Interviewer: The target is a winged helix-turn-helix domain-containing protein from Serratia.

Target sequence: MMTDSREEKLYGFIINGNVQLDIANRRLSRFYSPTEKSALFAYVMLNKTMLQLLIYLLENACRNEISSKEDILRHLWDEQEDFSSNQRLWQVMKELKLKLKAIELPSDFIVSIKGKGYSVKEYSIVALFYK

Starting binder sequence: DKLPVVVFSSSPELAEEILEKIEEEDLTEEEIIELAKEIAKKYGIKEVPIKIGKRIIRIPVRVQ

Predicted structure:
């Protein structure tokens, strides 16, 4: 899906049918099965950097593309790969993975692929657009 | 290195209000508990489960 959709604005994603990313509110939510009496949702909030990283990873996953470290660094910070920028990416990735784990996505949801970058494991990912 | 905070609720508005305050302020666990009680009273919700890191704290709320 091109980010330059002429009449569509990306507002979120549904992951694995039970987790929703709300971009405007920087919020991940998970709903639980109807077998629970009170239909509760679990909520976490992302900061701007974690949100931008997650959007980028999910967009590439929708296109079956790996997100290279070079491209991630350019997208997030307009930076070249070096020790300092790699450390920043590693820290943000670590924090993002903790939030995803807290909302009960599998620990291997984001996979590091040696020599290539990062991808999202094969899950159902549906992009959500305004009309 | 902050521990993730998860709010469990049937009300997205309650959860958002709690999480926004936590993101804006550097709150201790005790302050998070008191914040959740105040907001839950406003919404008429008797219990707010909150997960901090791996621990789940069920916050009882007195309702009228």
């Amino acid at each position: 899906m091109m980010t330059d959709s002429r009449e569509e604005k990306l507002y979120g994603f549904i992951i694995n049918g039970n987790v929703q990313l709300d971009i405007a509110n920087r919020r991940l939510s998970r709903f639980y099965s109807p077998t629970e009496k009170s239909a509760l949702f679990a909520y976490v909030m992302l900061n701007k950097t974690m949100l931008q990283l997650l959007i980028y990873l999910l967009e590439n996953a929708c296109r079956n593309e790996i997100s290279s470290k070079e491209d991630i660094l350019r997208h997030l910070w307009d930076e070249q790969e070096d020790f300092s920028s790699n450390q920043r990416l590693w820290q943000v990735m670590k924090e993002l993975k903790l939030k995803l784990k807290a909302i009960e996505l599998p620990s291997d949801f984001i996979v590091s692929i040696k020599g290539k970058g990062y991808s999202v494991k094969e899950y159902s990912i549906v992009a959500l657009f305004y009309k | 290195d902050k521990l993730p905070v998860v709010v469990f609720s049937s009300s997205p508005e309650l959860a958002e209000e709690i999480l926004e305050k936590i993101e804006e302020e550097d709150l201790t666990e005790e302050e998070i508990i008191e914040l959740a009680k105040e907001i839950a009273k406003k919404y008429g919700i008797k219990e707010v489960p909150i997960k901090i890191g791996k621990r789940i704290i069920r916050i009882p709320v007195r309702v009228q």

Designer: Every structure and binding effect here is computed, not measured.

Interviewer: Take F to Y at position 8, in the binder's first strand, where F8 rests against the target's Y32 and A42. I claim this mutant binds better than the starting design. Agree or disagree?

Designer: Agree, it is predicted to bind better, and it becomes the template. Y8 keeps the target's A42 and trades Y32 for L40. The added hydroxyl may favor a ring position that covers this greasy patch better.

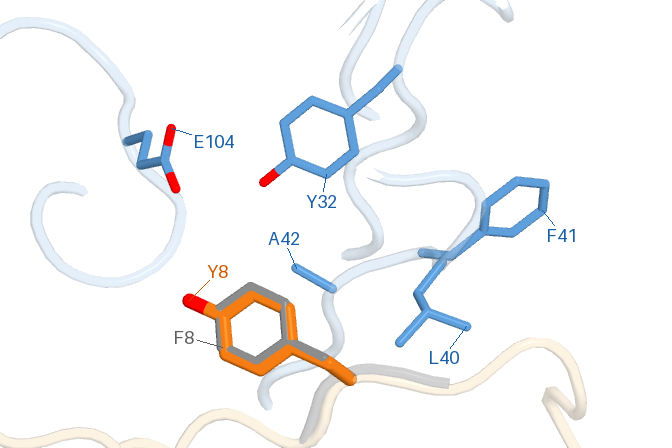
F to Y at position 8 near the target's Y32, L40 and A42, with the old side chain gray, the new one orange and target residues blue. Throughout, dashed lines are the polar contacts of just the one model drawn; only those that persist from model to model count as bonds in the text.

Interviewer: Binder E20, in the first helix, lies against the target's M45. Does E to K at position 20 strengthen the hold?

Designer: No, predicted binding stays roughly where it was, so the template stands. K20 also lies against M45. Both side chains have long hydrocarbon stems, which probably matter more here than charge.

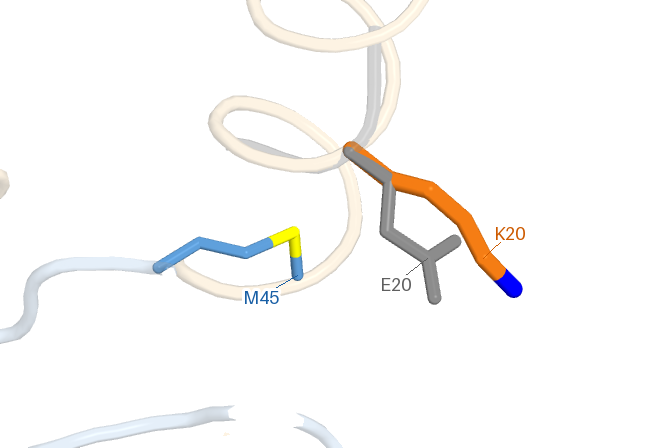
E to K at position 20, beside the target's M45.

Interviewer: Binder P4 sits in a loop and touches the target's A102. Is P to I at position 4 bad news for binding?

Designer: Yes, predicted binding suffers. I4 meets the target's L98 and K99 instead, and binder K51 loses its hydrogen bond to the backbone of target A102. Proline's rigidity may keep this loop seated against the target helix.

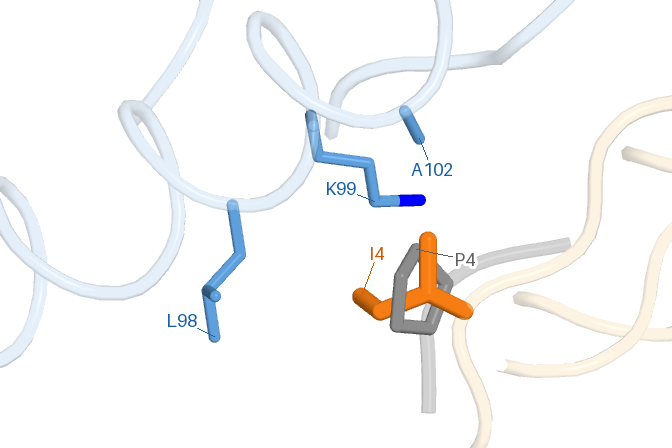
P to I at position 4, with the target's L98, K99 and A102.

Interviewer: In the first helix, binder E16 forms a salt bridge with the target's R27. I wonder whether E to D at position 16 makes a weaker binder.

Designer: Not weaker; stronger, in fact, by prediction, and this mutant is the new template. D16 keeps the salt bridge and also nestles against the target's R27 and M45. A side chain one carbon shorter seems to fit this space more neatly.

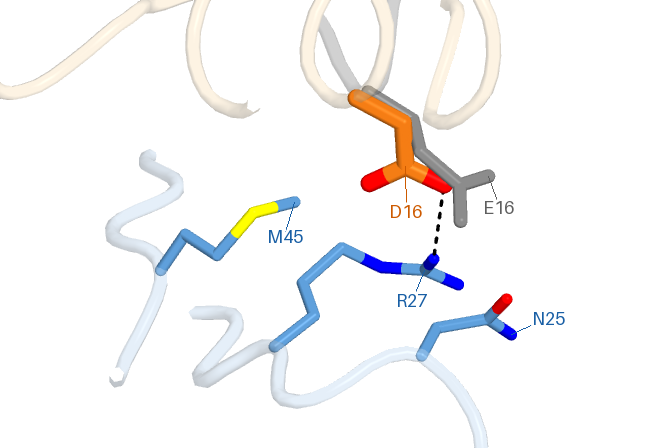
E to D at position 16, with the target's N25, R27 and M45.

Interviewer: Binder V7, in the first strand, makes a backbone-to-backbone hydrogen bond with the target's Y43. Would V to L at position 7 compromise the hold?

Designer: Yes, the hold is predicted to weaken. That bond survives, but binder P49, in the second strand, loses contact with the target's L40. Valine branches next to the backbone and favors strands more than leucine does, so it may brace the sheet better.

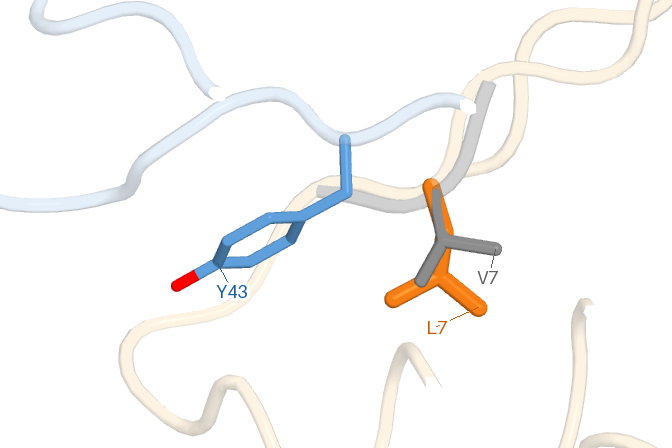
V to L at position 7, near the target's Y43.

Interviewer: Along the same strand, binder S9 pairs its backbone with the target's F41. With S to N at position 9, is the mutant stronger or weaker than the template?

Designer: Weaker, the prediction says. N9 keeps that pairing, touches the target's A39 and adds hydrogen bonds to the backbone of its L40 and F41. Binder Y8 gains the target's K37 and A39, and binder P12 gains its R27. However, binder Y8 and P49 both leave the target's L40, and binder K51 loses its bond to target A102. The new contacts apparently don't repay the disturbance to the old ones.

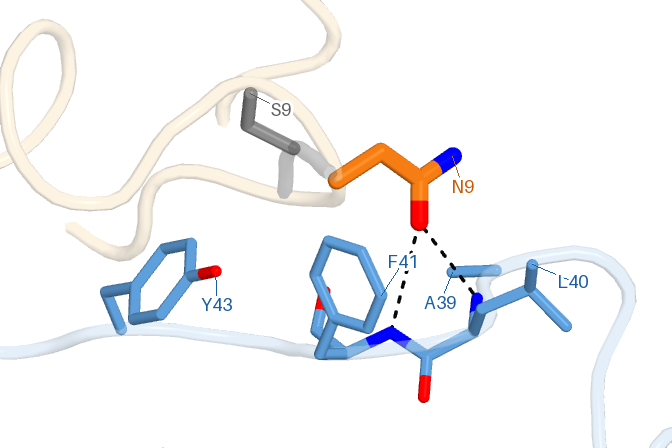
S to N at position 9, with the target's A39, L40 and F41.

Interviewer: Binder P12, in the first helix, leans on the target's Y43. My claim is that P to W at position 12 improves on the template. Agree or disagree?

Designer: Disagree; it is computed to bind worse. W12 touches the target's R27 as well as Y43, but binder D16 loses target M45 and binder P49 loses target L40. The bulky ring may nudge the binder out of its seat.

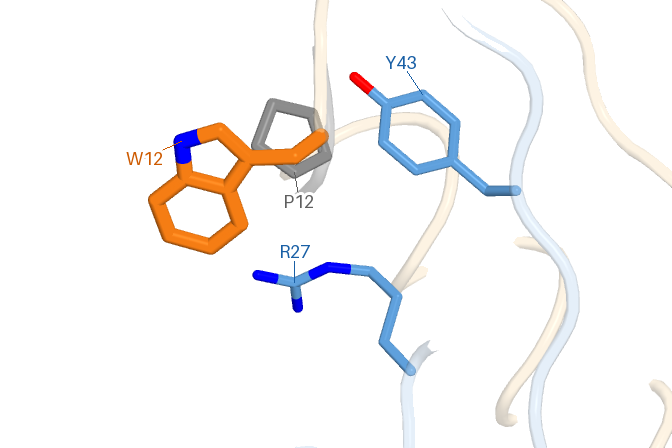
P to W at position 12, with the target's R27 and Y43.

Interviewer: The binder's first residue, D1, only grazes the target's Q91. Does D to N at position 1 strengthen binding?

Designer: No, predicted binding is about the same, and the template stays. N1 brushes the target's E95 instead. This end of the chain probably sits too loosely for its charge to matter much.

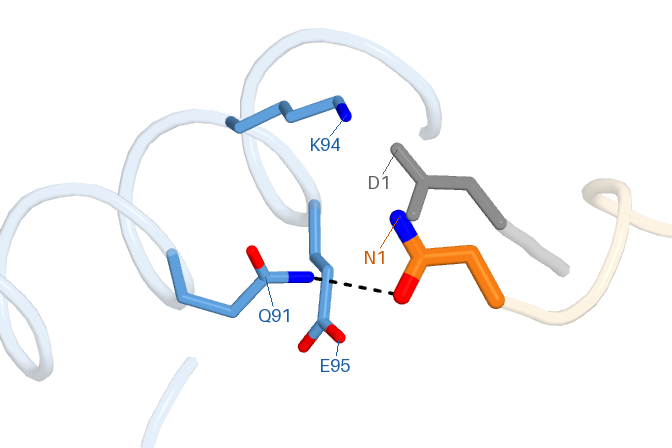
D to N at position 1, with the target's Q91, K94 and E95.

Interviewer: Binder A15, in the first helix, sits against the target's Y43. Is A to Y at position 15 bad news?

Designer: Yes, predicted binding suffers badly. The mutant has no reliably modelled placement on the target, so I can't describe new contacts. Presumably a ring is too large for the space a methyl group fills.

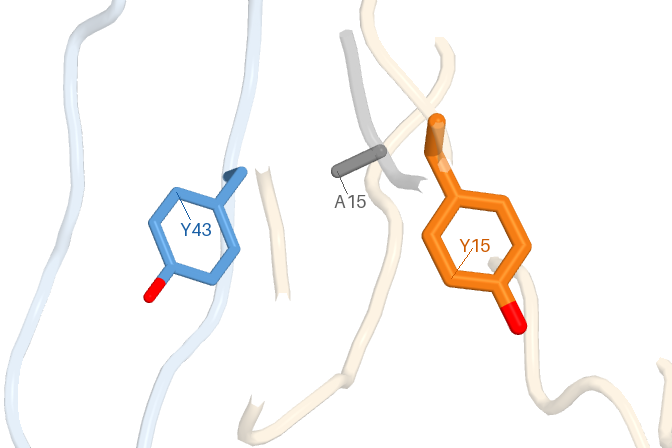
A to Y at position 15, beside the target's Y43.

Interviewer: Binder V6, in the first strand, fits among the target's A42, V44 and A102. Can you tell me whether V to W at position 6 makes a weaker binder?

Designer: Yes, a far weaker one by prediction, and how it would sit is uncertain. Valine occupies a hydrophobic nook between a target strand and helix, which tryptophan probably overfills.

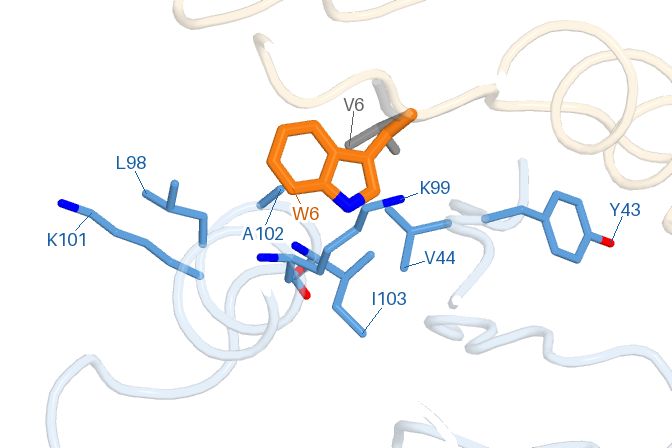
V to W at position 6, laid onto the earlier design's pose, with target residues including V44, L98 and A102.

Interviewer: Binder D16 has its salt bridge to the target's R27 and lies against both R27 and M45. Would D to S at position 16 compromise the hold?

Designer: Unlikely; the predicted hold stays about the same, and the template keeps D16. S16 gives up those contacts for a hydrogen bond to the target's R27. Since serine matches aspartate and aspartate beats glutamate, a short polar partner for R27 seems to matter more than negative charge.

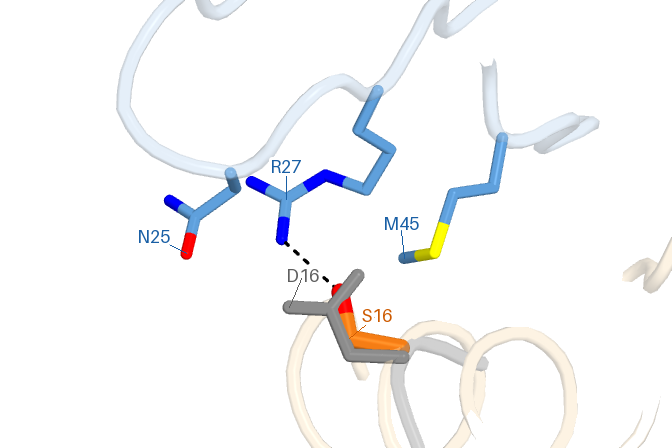
D to S at position 16, with the target's N25, R27 and M45.

Interviewer: Binder L19, in the first helix, covers the target's Y43, V44 and M45. Is L to I at position 19 stronger or weaker than the template?

Designer: Far weaker, as modelled. I19 reaches the same three residues, but binder Y8 loses target L40, binder D16 lies less snugly against target R27, and binder E23 comes off target M45. Isoleucine is the same size but branches nearer the backbone, which may shift how the helix sits.

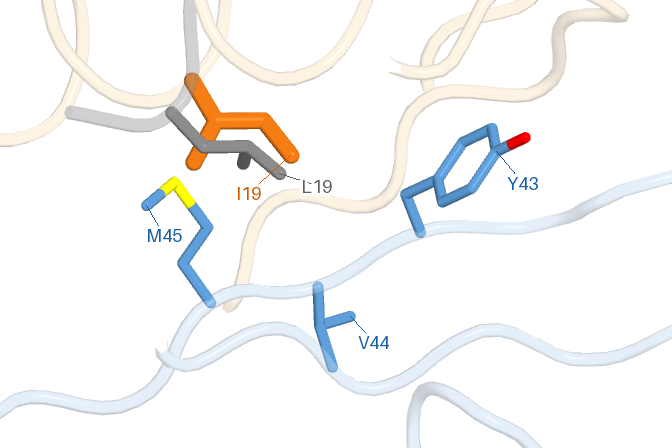
L to I at position 19, with the target's Y43, V44 and M45.

Interviewer: Back to binder A15, against the target's Y43. Suppose I claim that A to E at position 15 binds better than the template. Do you agree?

Designer: I disagree; it is predicted to bind far worse, with no trustworthy bound arrangement. Glutamate would bring both bulk and charge into a close contact. Taken with tyrosine, this suggests the position needs to stay small.

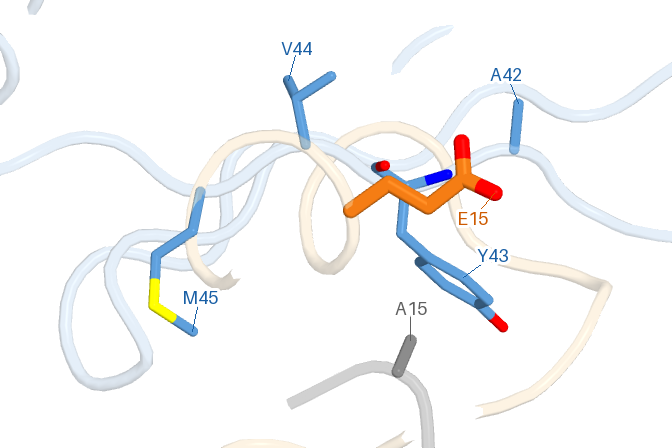
A to E at position 15, laid onto the earlier design's pose, with the target's A42, Y43, V44 and M45.

Interviewer: Binder V5, in the first strand, has only glancing contact with the target's Y43 and V44. Does V to M at position 5 strengthen the hold?

Designer: No, predicted binding gets much weaker. M5 skims the same residues, so its own contacts don't explain the drop. Elsewhere, binder Y8 and P49 lose target L40, and binder D16 loses target M45. Valine may be supporting the binder's own fold.

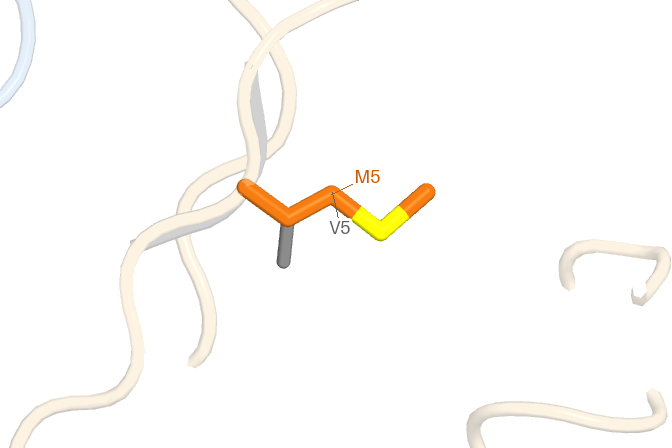
V to M at position 5, with no target residue close enough to be drawn.

Interviewer: Binder K2, in the opening loop, has no consistent contact with the target. Is K to I at position 2 bad news for binding?

Designer: Yes, binding is expected to suffer. I2 just brushes the target's E95 and L98, while binder Y8 loses target L40. These contacts give no clear reason for the decline.

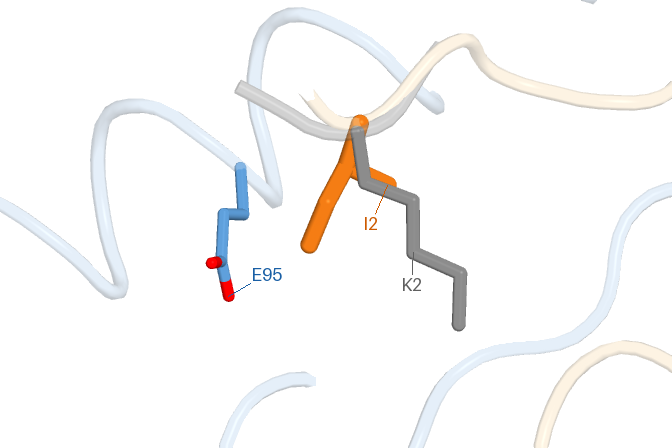
K to I at position 2, near the target's E95.

Interviewer: Binder E20 still lies against the target's M45. I wonder whether E to D at position 20 weakens the binder.

Designer: Yes, it is predicted to be much weaker. D20 still touches the target's M45, but binder D16 no longer does. Lysine is tolerated here, so length looks more important than charge. Aspartate also favors helices less than either longer residue.

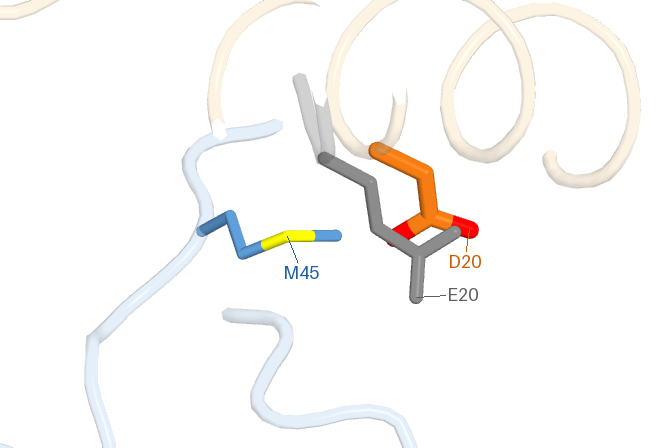
E to D at position 20, beside the target's M45.

Interviewer: Which design comes out best?

Designer: The template carrying F to Y at position 8 and E to D at position 16. It is predicted to bind far better than the starting design, with a confidently modelled interface.

Final sequence: DKLPVVVYSSSPELADEILEKIEEEDLTEEEIIELAKEIAKKYGIKEVPIKIGKRIIRIPVRVQ

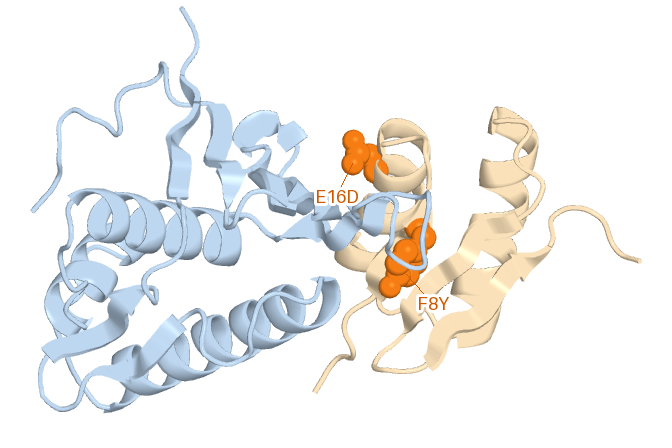
The whole final complex, with the target pale blue, the binder pale orange and the side chains that differ from the start as orange spheres.

Interviewer: What does this target want from a binder?

Designer: The predictions favor a strand and a helix fitted closely around the target's stretch from L40 to M45. In the binder's strand, V7 and S9 pair with the backbone of target Y43 and F41. Compact, hydrophobic V6 fills the nook by target A42, V44 and A102, and aromatic Y8 covers target L40 and A42. Binder P4 and K51 meet the target helix at A102, while binder P49 adds to the cover on target L40.

In the binder's helix, they favor compact P12 and small A15 against target Y43, and leucine at 19 across target Y43 to M45. Position 16 suits a short polar residue facing target R27, and position 20 a long side chain of either charge beside target M45. Binder E23 also touches M45 and forms a salt bridge with target K99.

They argue against bulk at binder positions 6, 12 and 15, and against giving up the proline at 4 or the valines at 5 and 7. Even mild-looking substitutions, such as isoleucine at 19 or aspartate at 20, carry large predicted costs, and new contacts are a poor bargain when they displace existing ones.